# Editing a minibinder against GlmU

The target is a portion of GlmU, a bifunctional bacterial enzyme that makes the cell wall precursor UDP-N-acetylglucosamine. The site is a patch of strands bearing hydrophobic and aromatic side chains, bordered by loops with polar and charged ones.

Target sequence: MEMKNATIGEGTKVPHLSYVGDATIGDHTNIGAASVFVNYDGVAKHHTTIGSHCRTGSDNMFVAPVTVGDGVYTAAGSVITKDVPSGSLAVARGQQRNIEGWVARKRPGSAAAQAAQASSQEHDGQS

Starting binder, 65 residues: SKPMSEMTADELRRAIARQIRRVRADPNSARDRRRLKHLVAYLMMKADDDPKTERIVLRAVAALQ

Co-folded model of the target and the binder:
């Protein structure tokens, strides 16, 4: 694992085979194995934000600039290039899809669902 | 059959170039896509500032989208 210019919240796990550069990850988030934070676009470096109580799948890439909200799940093998609203499941094993409201429906009562509910009342992750 | 952890940055960049072609030839191969991502992870962990690294990583990301 290699980290550069990264802020990792309390209780968050970042496993082996991960590159975390120019990123802020919130509290109690589990990052999947072999995750790569691509912090440049050929012109400049950019930042990735991942919120709290997220569960990201293995073999994910996060292509900055991108904001992942709170209480988010990402499917294994995803290449995340677009913002992920709080409470979504992101599936990007081809074209990225955000299935909004998924966490509240499929994981009710979870810490992720509560975090997503709090963030949606702030109107932050709608897109 | 050298493990990815023992490959140099130059070896990793060349392996990535070849793997991009395999992914483009069969975009639905989960194995080929995973191998490309793993090669990229090892190259980025070298944390070099070689412009060739930036270019090949961006090409890999494009092939995976």

All structures and binding outcomes here are predictions, with no measured affinities behind them.

At the start, the binder's second helix lies across target L17, Y19, V36 and M61 and hydrogen-bonds to target D59. Its third helix reaches target Y40, D41 and M61. Each variant is built on the running best and compared with it.

## D48P

Binder D48 sits in the loop between the second and third helices and makes no steady target contact. The prediction for D48P: probably a better binder, and it becomes the running best.

The proline packs against target Y19, and neighboring binder D49 gains salt bridges to target K4 and K45. Binder M45 picks up target S18, while binder M44 loses target V38. Proline restricts the backbone, so it may both cover the tyrosine and hold D49 toward the lysines.

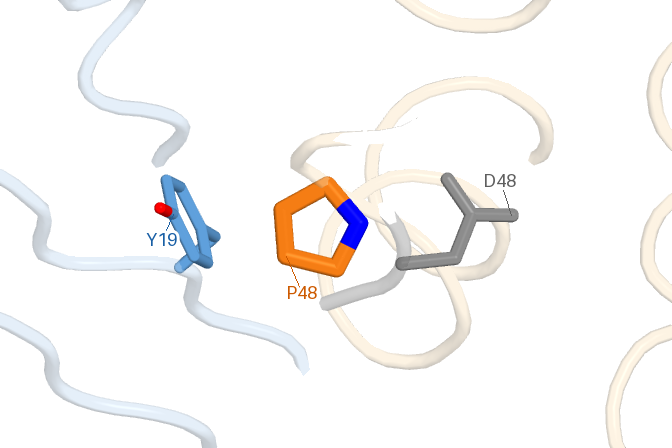
D48P near target Y19, with the old binder laid onto the new pose, the old side chain gray, the new one orange and target residues blue. The close-ups each come from a single predicted structure, whose polar contacts are dashed; the text follows the consensus of the predictions, so the two can differ.

## E54Q

Binder E54, in the third helix, packs against target Y40. Introduced into this binder, E54Q is a predicted improvement, and it is carried forward.

Glutamine lies against the same tyrosine, so the contacts do not explain the gain. Shedding a negative charge near the target loop that carries D41 might help.

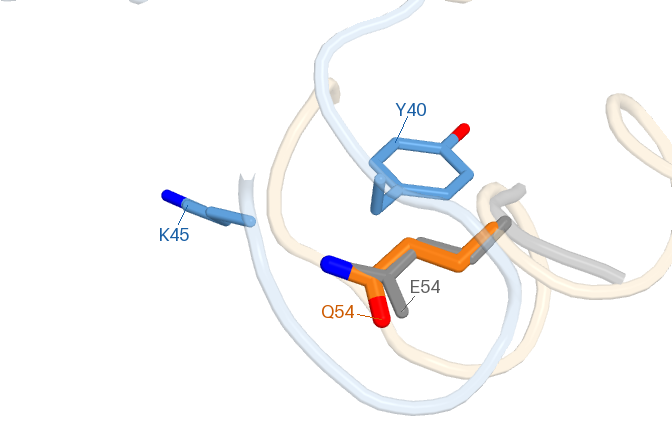
E54Q with target Y40 and K45.

## K37R

Binder K37, in the second helix, packs on target D59 and M61 and hydrogen-bonds to the backbone of D59 and G77. The computed verdict on K37R is reduced binding, so lysine stays.

Arginine forms a salt bridge with D59 and keeps the backbone bond there, but only packs against G77. Its bulky, charged end may cost more to accommodate than the salt bridge repays.

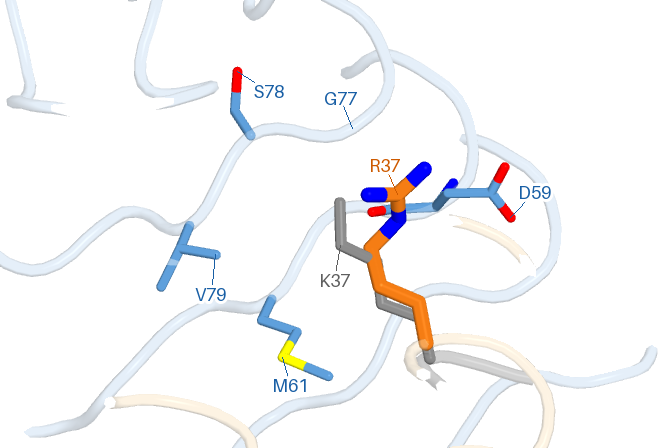
K37R with target D59, M61 and G77.

## D49N

Binder D49, in the loop, forms salt bridges with target K4 and K45. The modelled effect of D49N on binding is detrimental, and the edit is dropped.

Asparagine retains only a hydrogen bond to K45. Since it has nearly the shape of aspartate, the missing charge is the likely cause.

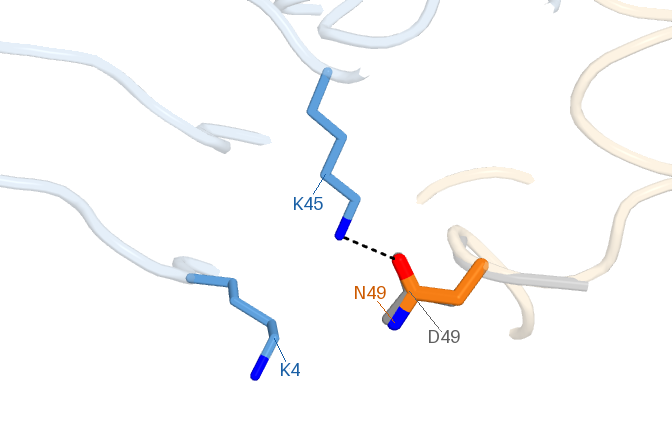
D49N with target K4 and K45.

## K37V

Binder K37 still rests on target D59 and M61, bonding to the backbone of D59 and G77. K37V appears beneficial to predicted binding and joins the running best.

Valine keeps the packing and gives up the hydrogen bonds. Binder H38 gains target L17, and binder V40 takes up target V36 as binder M44 leaves it. Binder R33 loses its bond to the backbone of target R93. A compact nonpolar side chain may let the helix settle without the cost of partly burying a charge.

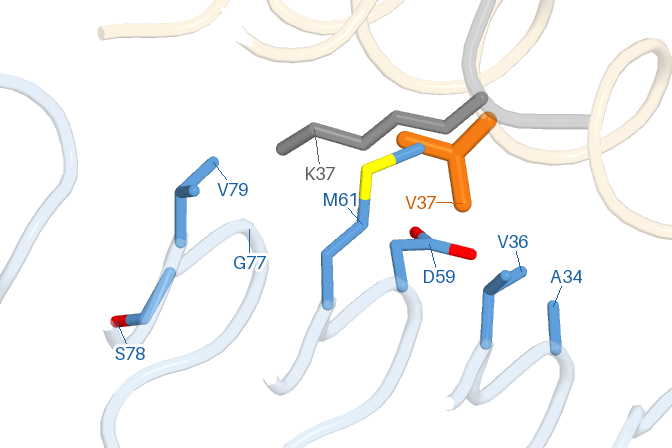
K37V with target D59, M61 and G77.

## A41V

Binder A41, in the second helix, touches target L17. The prediction for A41V: probably a neutral change, so alanine remains.

Valine reaches target S18, A34 and V36 as well, and binder H38 gains A34, but binder M45 loses L17. There seems to be room here, though filling it may just trade one contact for another.

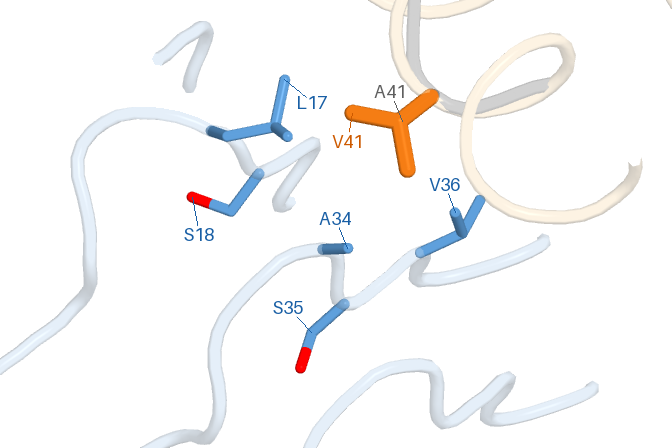
A41V with target L17, S18, A34 and V36.

## M44I

Binder M44, in the second helix, packs on target Y19. In this binder, M44I is a large predicted setback and is not kept.

Isoleucine still touches Y19, while binder M45 loses target M1. That small difference hardly explains so large a drop. Perhaps a side chain branched close to the backbone cannot follow the surface as flexible methionine does.

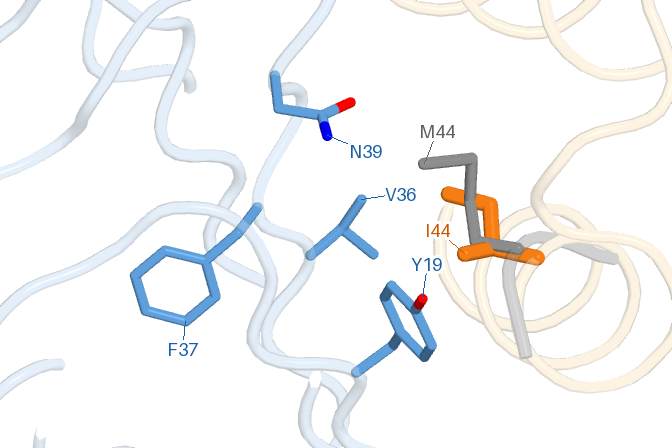
M44I with target Y19, V36, F37 and N39.

## D49S

Binder D49 pairs with target K4 and K45. The computed verdict on D49S is reduced binding, and aspartate stays.

Serine, short and uncharged, makes no steady target contact. As with asparagine, the loss probably reflects leaving the lysines without a negative partner.

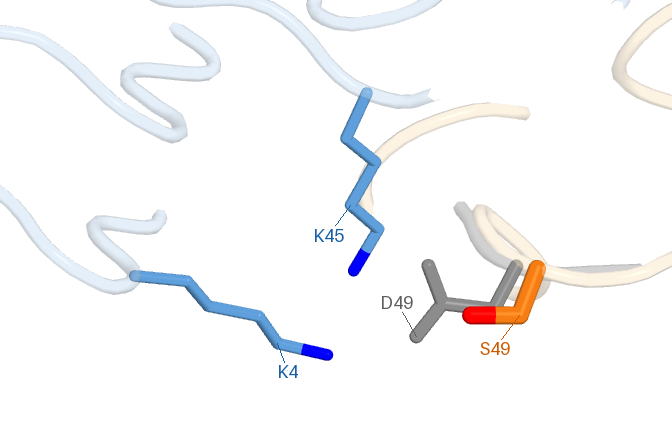
D49S with target K4 and K45.

## R33M

Binder R33, in the second helix, now only grazes target G77 and R93. The modelled effect of R33M is strongly detrimental, and the running best stands.

Methionine has no steady target contact, and binder M44 gains target Y40. These contacts do not account for the result. Arginine might matter through longer-range electrostatics or by supporting the binder's own structure.

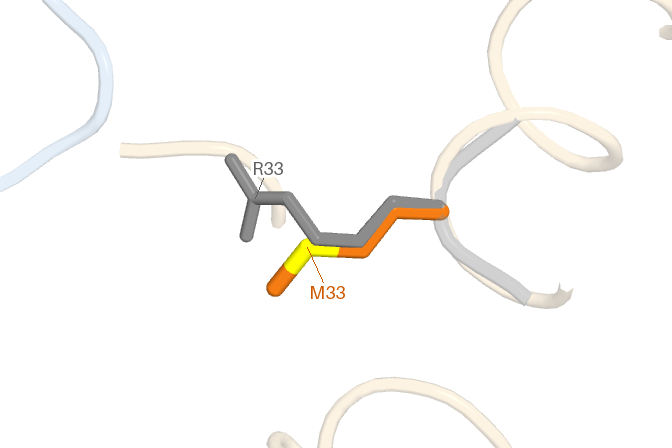
R33M, with the old binder laid onto the new pose and no target residue close enough to draw.

## P48V

Binder P48 packs against target Y19 from the loop. P48V appears very detrimental to predicted binding, so proline is retained.

Valine also touches Y19. Binder R34 even gains a salt bridge to target D59, and binder M44 adds target V36 and Y40. Nonpolar contact with the tyrosine thus seems insufficient, which suggests that proline's hold on the loop backbone matters.

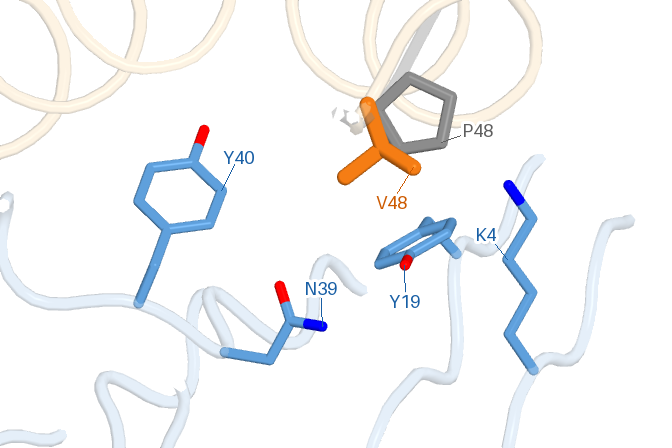
P48V with target K4, Y19, N39 and Y40.

## V61Y

Binder V61, in the third helix, packs on target V63. The prediction for V61Y: probably a much worse binder, and the edit is discarded.

The variant cannot be placed on the target with confidence, so its contacts cannot be read. One possibility is that the aromatic ring is too large for the space valine occupies.

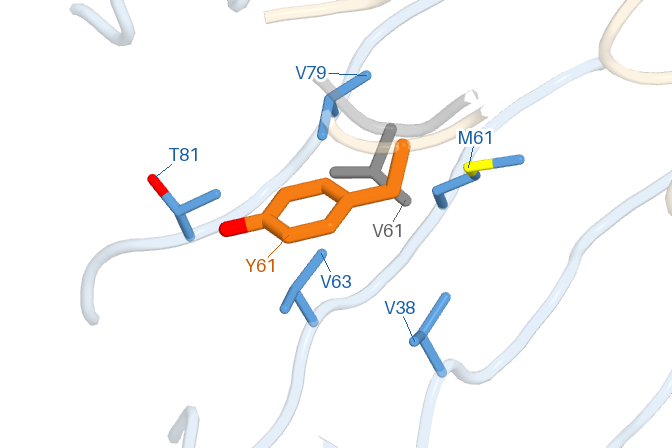
V61Y with target V38, M61 and V63.

## R34Y

Binder R34, in the second helix, lies against target D59. Introduced here, R34Y is a predicted setback for binding and is left behind.

Tyrosine packs on D59 and also G77, while binder M44 gains target Y40. The extra contact may not make up for removing a positive charge beside the aspartate, even though arginine has no salt bridge to it in the running best.

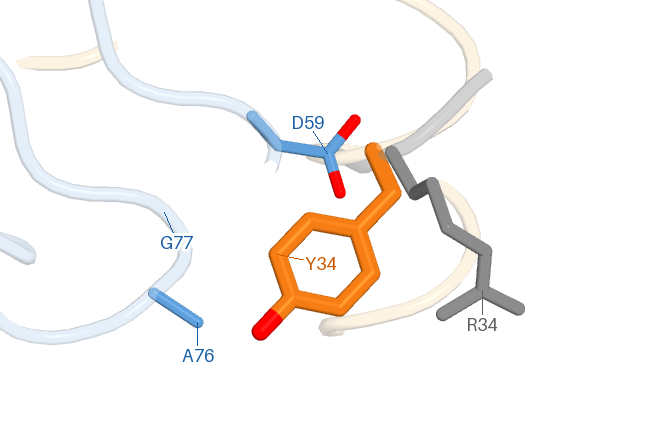
R34Y with target D59, A76 and G77.

## D49K

Binder D49 sits with its carboxylate paired to target K4 and K45. The computed verdict on D49K is reduced binding, so the running best is unchanged.

The new lysine packs against K4, bringing like charges together, and binder M44 gains target Y40. Repulsion may contribute, but the feature shared with asparagine and serine is the loss of the salt bridges.

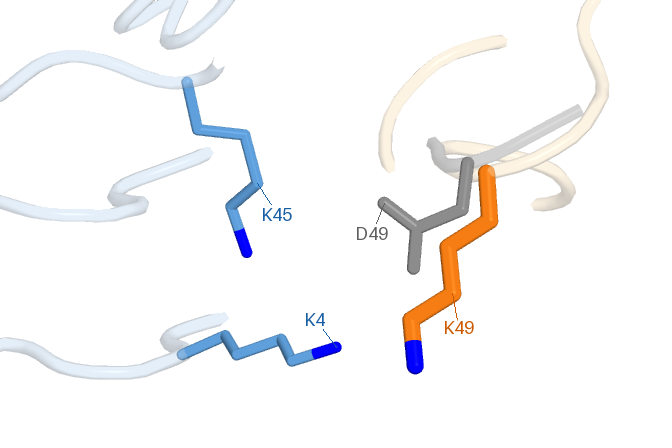
D49K with target K4 and K45.

## L64P

Binder L64, at the end of the third helix, packs on target M61. The modelled effect of L64P is strongly detrimental, and leucine stays.

Proline only brushes target V79. Binder V40 also loses target M61, although binder V61 moves onto it. Proline probably both removes leucine's hydrophobic reach and disturbs the helix, where it cannot donate a backbone hydrogen bond.

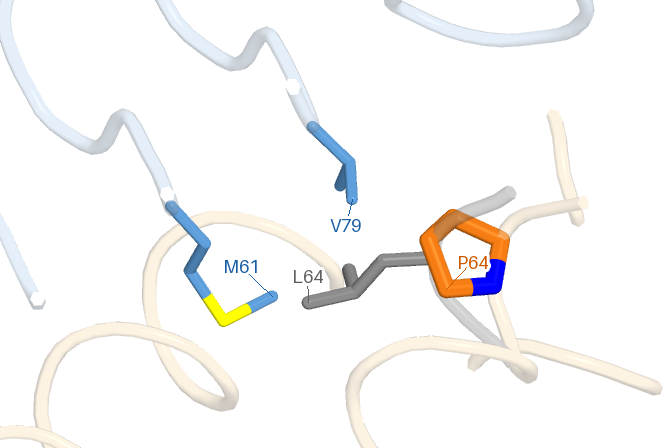
L64P with target M61 and V79.

## A41L

Binder A41 has its small contact with target L17. A41L appears inconsequential for predicted binding and is not adopted.

Leucine spreads over target L17, S18, Y19, A34 and V36. Binder H38 exchanges target L17 for A34, binder V40 loses target V36, and binder M45 loses target M1. As with valine, what the larger side chain gains, its neighbors seem to give back.

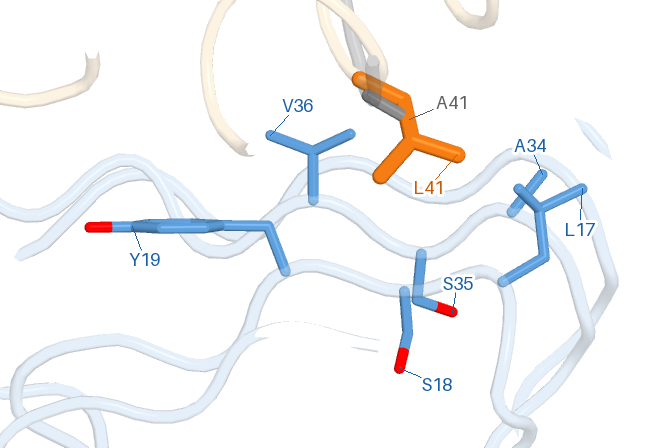
A41L with target L17, S18, Y19, A34 and V36.

## R34N

Binder R34 packs against target D59. The prediction for R34N: probably a worse binder, so arginine is kept.

Asparagine still touches D59, and the contacts alone offer no explanation. Both it and tyrosine are uncharged, consistent with a preference for positive charge here.

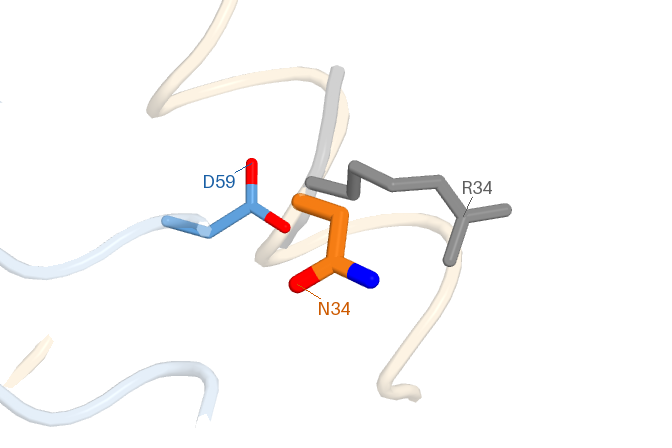
R34N with target D59.

## The final design and what the target wants

The best design overall carries K37V/D48P/E54Q. It is predicted to bind far better than the start, with a confidently modelled interface.

Final binder: SKPMSEMTADELRRAIARQIRRVRADPNSARDRRRLVHLVAYLMMKAPDDPKTQRIVLRAVAALQ

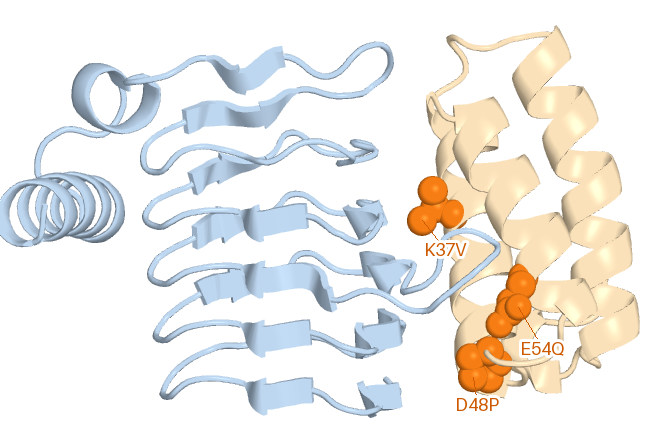
The final complex, with the target pale blue, the binder pale orange and the side chains that differ from the start as orange spheres.

The predictions favor a nonpolar center with side chains of the appropriate shape: compact V37 against target D59 and M61, flexible M44 on target Y19, small V61 on target V63, and L64 on target M61. Binder position 41 accepts alanine, valine or leucine about equally. Binder H38, V40, Y42, M45, V57 and L58 complete the interface, but were not varied.

In the binder's loop, they favor proline at 48 against target Y19, followed by aspartate at 49 facing target K4 and K45. Neutral glutamine is preferred to glutamate at 54, beside target Y40. Arginine is favored at 34, next to target D59, and at 33, for reasons its contacts do not reveal.

They argue against long, charged side chains at binder position 37, isoleucine at 44, valine at 48, a neutral or positive residue at 49, tyrosine at 61 and proline at 64. Added contacts alone are a poor guide to predicted binding on this surface.